# Fitting a minibinder to a DOMON-like protein from Rhizorhapis

Our target was a DOMON-like domain-containing protein from Rhizorhapis: MANRTLVRHPASQGSAGLMCAVEVSMLHSCALQLDYRVTGDTDVLKLPPIANPERADNLWQTTCFELFVALDGGKYAEFNFSPSTCWAGYRFEGYRNGMQVLTGVEPVVRFAVEREALRLTAILDLGNLVRDLNGPAGISAVLEQRDGKTSWWALNHPGGKPDFHHWDCFALKLGAARES

Our starting point was this 76-residue minibinder: NDEESYKSMERMSVTSDAGNRLAVQVVAYYEDGERRFSAEVLDSDGEEIELSDEVKELIYNAGDFDDAAEIIKENL

The two are predicted to dock like this:
Amino acid sequence: MANRTLVRHPASQGSAGLMCAVEVSMLHSCALQLDYRVTGDTDVLKLPPIANPERADNLWQTTCFELFVALDGGKYAEFNFSPSTCWAGYRFEGYRNGMQVLTGVEPVVRFAVEREALRLTAILDLGNLVRDLNGPAGISAVLEQRDGKTSWWALNHPGGKPDFHHWDCFALKLGAARES
Amino acid sequence: NDEESYKSMERMSVTSDAGNRLAVQVVAYYEDGERRFSAEVLDSDGEEIELSDEVKELIYNAGDFDDAAEIIKENL
């Protein structure tokens, strides 16, 4: 189990009163649970409506929580988790290259709103992609406010504009998460 | 200004005892100082399922969000 604070990108707009964190738990060698938590001025955030817990594209266009998992050979997977309980998975051949829809992984998403907090739990089994999850991972969020302003959150940010696909964002080592 | 009327909410996927995959939203609110629950449920086609009065009453008196989800699991 690892607890990490997500860093707000300097280009972010909107409320300065938000904080983002994630707790990562390994359920077994190729399965994990992510518990994202947003605290503070959460009433400003725009939330998508509830939808069927299915795969959907374009989830990043509104409030969305994300996981990137490094794979062998410079490849990686991207997962998006929505407060609607929808999710998406993609596989890449390299940095933003060769994107394909990922099949065979069906995340389970649970979402909660509390006083001054939002939580999203995602559970996924990556046994169809890897034997063991023991490589770099990126964890991020896009938070959209009802006024249209957006903030970007990640473990680390490269210089310039927000770019969650950048290797520098893959700042968590899976398999060792229980000791951090 | 949302001082005392704040509602909390949870969304989850439920596979019912009958095998139906459901999208569930449970809302907790206060009524006369008592915490109460209501739910909205979508079927696999995204259509809202109308809950019976009996199921609504069970949910209304649920102890927490997990209890409300279990009621839905057992009755749909």

The binder's first strand paired with a target strand running from Val109 to Glu114. Nearby, the target offered a loop from Leu47 to Glu54 and a short stretch around Pro83. All structures and binding outcomes here were estimated by computation, and none was measured. Each design altered the best binder so far, which I'll call the incumbent.

## 1. Binder position 23

We began with glycine in place of Ala23, and the predicted verdict was improved binding. In the second strand, alanine had rested against the target's Ile50, whereas glycine only grazed Ile50, Asn52 and Pro53. Perhaps removing the methyl group let that loop settle more comfortably. This design became the incumbent.

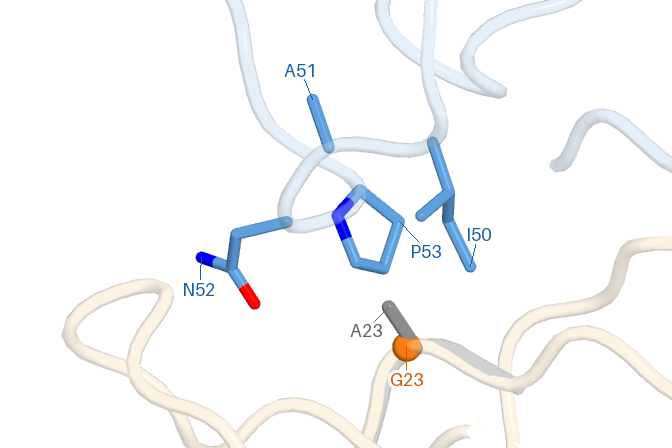
Glycine in place of Ala23 near the target's Ile50 to Pro53, with the old side chain gray, the new orange and the target blue. These views use one predicted model apiece and draw its polar contacts as dashes; the text goes by what most predictions agree on, which may be fewer bonds.

## 2. Binder positions 13, 21 and 22

With aspartate in place of Ser13, alanine in place of Arg21 and phenylalanine in place of Leu22, binding would probably have been severely compromised. Ser13 and Leu22 had bordered the target's Pro53, and Arg21 had formed a salt bridge with its Glu106. The variant could not be placed reliably, and no single swap could be blamed.

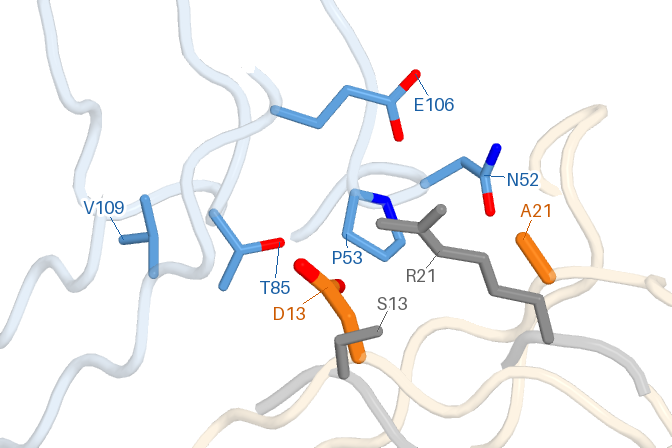
Alanine in place of Arg21 and aspartate in place of Ser13, laid onto the earlier pose near the target's Asn52, Pro53 and Glu106.

## 3. Binder position 25

The variant with methionine in place of Gln25 was predicted to associate far less readily than the incumbent. Glutamine had merely brushed the target's Ile50, yet without it no dependable binding arrangement emerged. So faint a contact did not explain the loss.

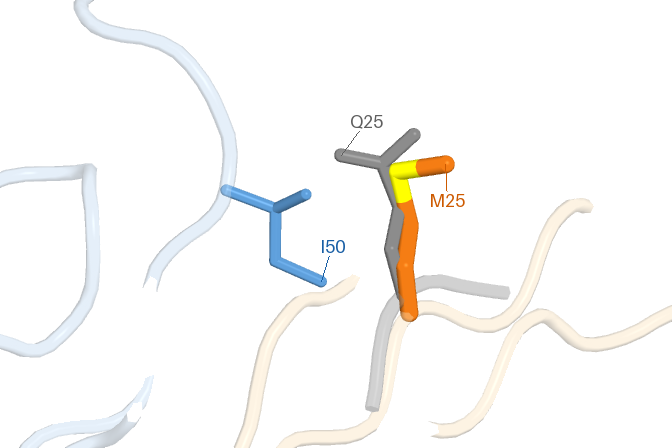
Methionine in place of Gln25 beside the target's Ile50.

## 4. Binder positions 3, 11 and 13

For aspartate in place of Glu3, valine in place of Arg11 and leucine in place of Ser13, the computed verdict was greatly reduced binding, with no trustworthy pose. Glu3 had skimmed the target's Arg115, and Ser13 had met its Pro53. Arg11 had hydrogen-bonded to the target backbone at Pro48 and Pro83, which valine's side chain cannot do. That made it a suspect, though the swaps came together.

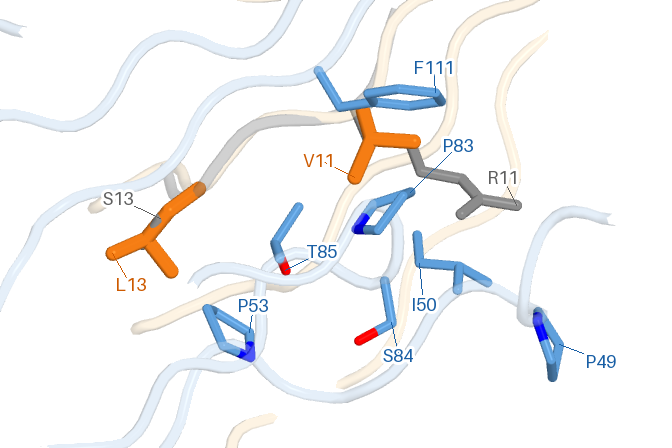
Valine in place of Arg11 and leucine in place of Ser13, laid onto the earlier pose near the target's Ile50, Pro53, Pro83 and Phe111.

## 5. Binder position 11

Given glutamine in place of Arg11, binding would probably have improved. Glutamine gave up arginine's packing against the target's Pro49 and Phe111, but kept the hydrogen bonds to its Pro48 and Pro83 backbone and added one to Ile50. An amide both donates and accepts, which may suit this exposed backbone.

The binder's Arg21 and Gln25 also settled against the target's Pro53 and Ile50, while its Ser44 let go of the target's Asn52. We carried glutamine forward.

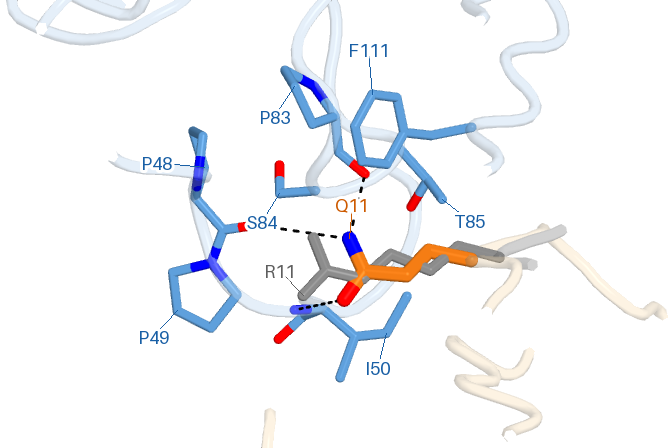
Glutamine in place of Arg11 among the target's Pro48, Ile50, Pro83 and Phe111.

## 6. Binder positions 9, 20 and 40

Next came tyrosine in place of Met9, lysine in place of Asn20 and lysine in place of Glu40, a design expected to associate more readily. Like methionine, tyrosine covered the target's Phe111 and Val113 and paired backbones with Val113. Position 20 still had no lasting partner, Lys40 just reached the target's Ile50, and the binder's Ser44 regained its bond to Asn52. Credit could not be divided, and all three swaps entered the incumbent.

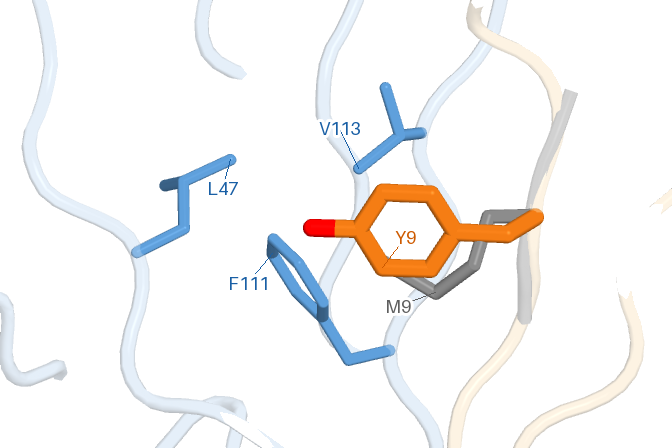
Tyrosine in place of Met9 by the target's Leu47, Phe111 and Val113.

## 7. Binder position 9

The modelled verdict on glutamate in place of Tyr9 was reduced binding. Contacts with the target's Val113 survived, but packing against its Phe111 disappeared. A carboxylate presumably covers this greasy patch less well than methionine or a ring. Tyrosine stayed.

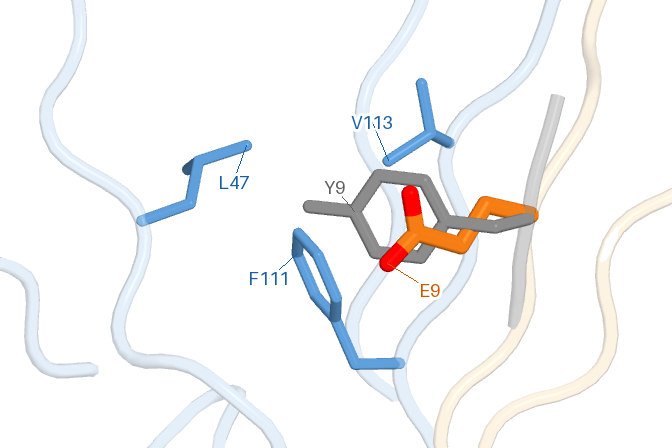
Glutamate in place of Tyr9 by the target's Leu47, Phe111 and Val113.

## 8. Binder position 11

With arginine in place of Gln11, binding would likely have suffered. Arginine recovered its packing against the target's Pro49 and Phe111 but forfeited the hydrogen bond to Ile50, and the binder's Arg21 and Gln25 lost their packing on that loop. This mirrored design 5, suggesting that fit mattered more than bulk. We kept glutamine.

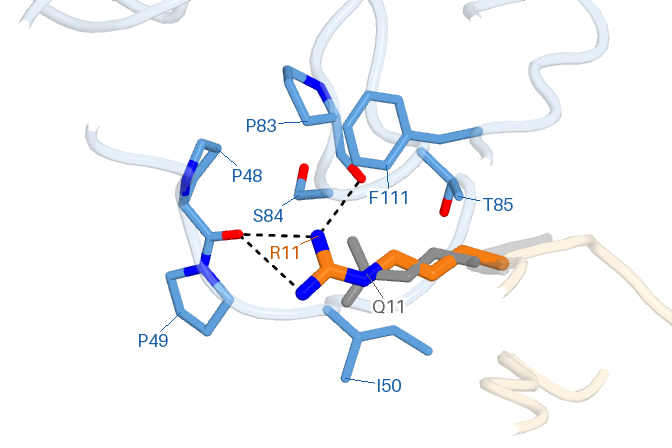
Arginine in place of Gln11 among the target's Pro48, Pro49, Ile50, Pro83 and Phe111.

## 9. Binder position 42

Putting isoleucine in place of Leu42 gave a design predicted to associate more readily. From the third strand, leucine had touched the target's Ile50 and Ala51. Isoleucine also reached Asn52 and bonded to it through the binder's backbone, as Ser44 released its own bond.

Meanwhile, the binder's Arg21 left the target's Glu106 for hydrogen bonds with Asn52 and a salt bridge with Glu54. Beta-branched side chains favor strands, so isoleucine may have steadied this edge. It joined the incumbent.

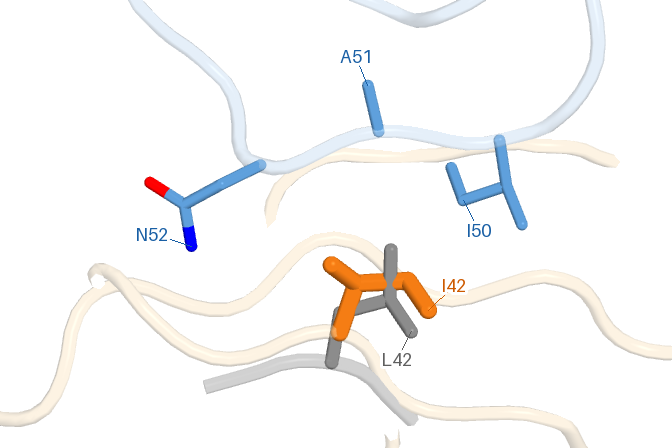
Isoleucine in place of Leu42 against the target's Ile50, Ala51 and Asn52.

## 10. Binder positions 6, 22 and 40

On glutamate in place of Tyr6, histidine in place of Leu22 and arginine in place of Lys40, the predicted verdict was weaker binding. Position 6 traded packing and hydrogen bonds at the target's Glu114 and Arg115 for a salt bridge with Arg115. His22 only grazed the target's Pro53, and position 40 loosened against Ile50. The binder's Arg21 also lost its hydrogen bonds to the target loop. Any of these might have contributed, and the incumbent stood.

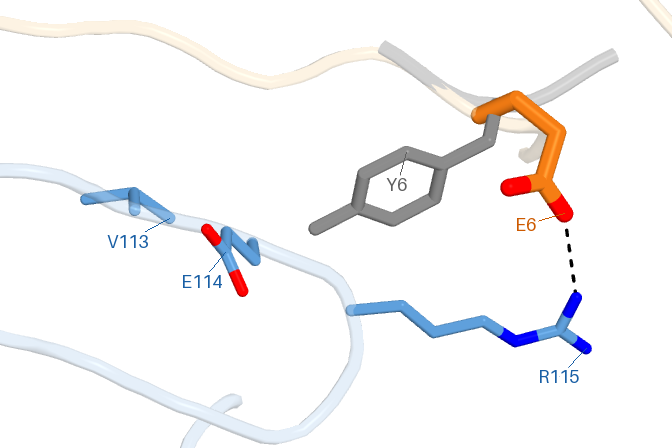
Glutamate in place of Tyr6 near the target's Val113, Glu114 and Arg115.

## 11. Binder positions 9, 12 and 66

With phenylalanine in place of Tyr9, isoleucine in place of Met12 and glutamate in place of Asp66, binding would probably have declined. The first two preserved their predecessors' contacts, but Glu66, in the second helix, dropped the salt bridge to the target's Arg110. Its extra length may have misplaced the charge, although that swap was never isolated. None was kept.

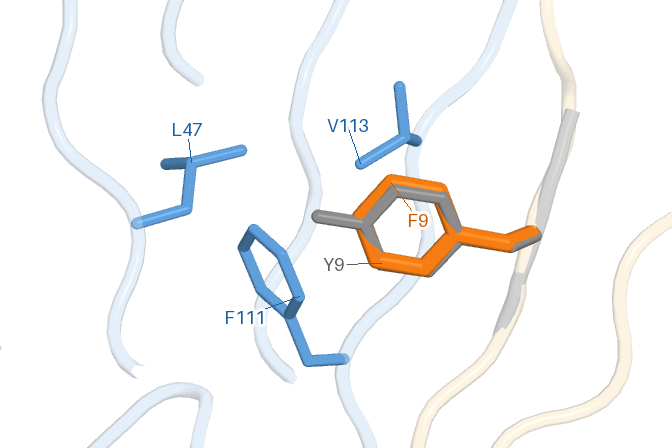
Phenylalanine in place of Tyr9 by the target's Leu47, Phe111 and Val113.

## 12. Binder position 6

The design with aspartate in place of Tyr6 was expected to associate about as readily as the incumbent. Tyrosine's contacts with the target's Glu114 and Arg115 vanished, and nothing stable replaced them. Apparently this loop residue contributed little, which hinted that design 10 had suffered elsewhere. Tyrosine remained.

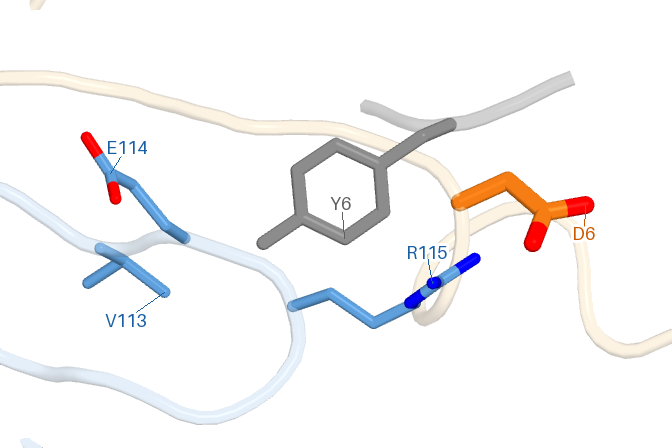
Aspartate in place of Tyr6 near the target's Val113, Glu114 and Arg115.

## 13. Binder position 22

The computed verdict on valine in place of Leu22 was essentially unchanged binding. Both side chains only skimmed the target's Asn52 and Pro53. The binder's Arg21 lost its side-chain bond to Asn52 and switched from the target's Glu54 to Glu106, so its exact partners seemed negotiable. We retained leucine.

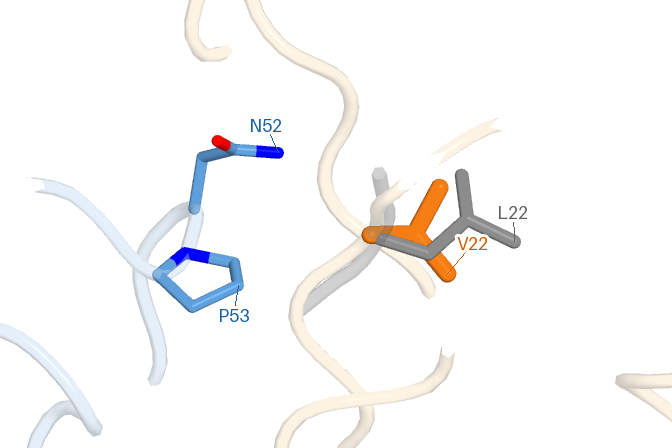
Valine in place of Leu22 beside the target's Asn52 and Pro53.

## 14. Binder positions 3, 21 and 40

Given glutamine in place of Glu3, tyrosine in place of Arg21 and glutamine in place of Lys40, binding would probably have fallen sharply. None of the new residues held onto the target. Gone were Arg21's network with the target's Asn52, Pro53 and Glu54, Lys40's contact with Ile50, and the bond from the binder's Ile42 to Asn52. Losing arginine was a plausible cause, but not a proven one.

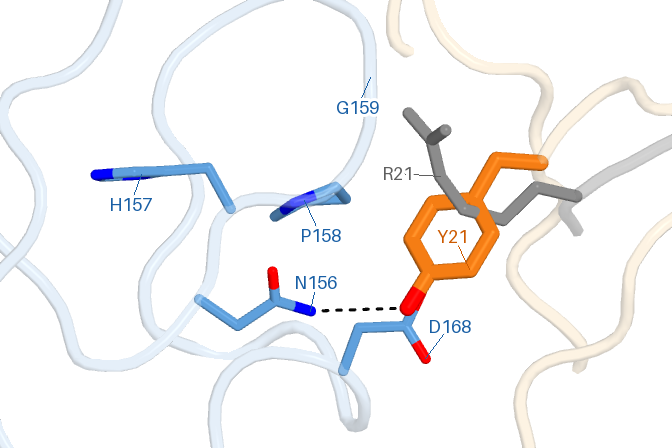
Tyrosine in place of Arg21, with the old binder laid onto the new pose, near the target's Asn156 to Gly159 and Asp168.

## 15. Binder position 11

With aspartate in place of Gln11, the binder was predicted to associate far less readily. It still touched the target's Ile50 and paired backbones with Phe111, but its side-chain hydrogen bonds to Pro48, Ile50 and Pro83 were gone. Unlike glutamine or arginine, aspartate is short and normally has no hydrogen to offer backbone carbonyls, which likely explained the loss.

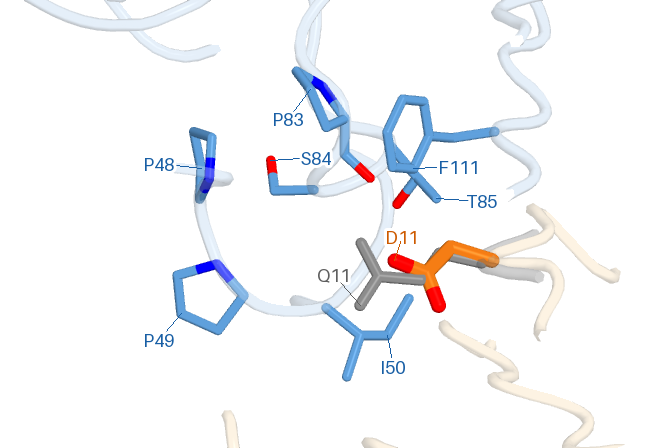
Aspartate in place of Gln11 among the target's Pro48, Ile50, Pro83 and Phe111.

## What this target wants

Design 9 was the best overall, with a confidently modelled interface and far better predicted binding than the start. It carried Tyr9, Gln11, Lys20, Gly23, Lys40 and Ile42: NDEESYKSYEQMSVTSDAGKRLGVQVVAYYEDGERRFSAKVIDSDGEEIELSDEVKELIYNAGDFDDAAEIIKENL

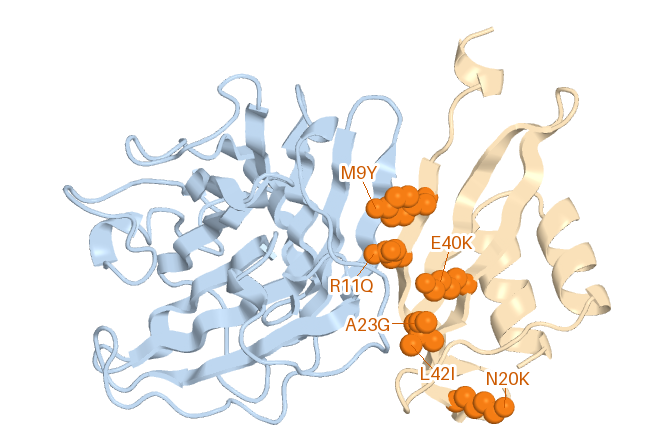
The final complex, with the target pale blue, the binder pale orange and the side chains changed from the start as orange spheres.

The predictions favored a binder strand paired with the target's Phe111 and Val113, carrying a large, uncharged side chain at position 9 to cover them. At position 11 they favored glutamine, bonding to the target backbone at Pro48, Ile50 and Pro83. Against the target's Ile50 loop, they preferred glycine at binder position 23, glutamine at 25 and isoleucine at 42.

Arg21 near the target's Asn52 and Glu54, and Asp66 opposite its Arg110, looked worth keeping, though both were only ever changed alongside other residues. Binder positions 6 and 22 tolerated the single swaps tried. The predictions argued against glutamate at 9, methionine at 25, and arginine or especially aspartate at 11.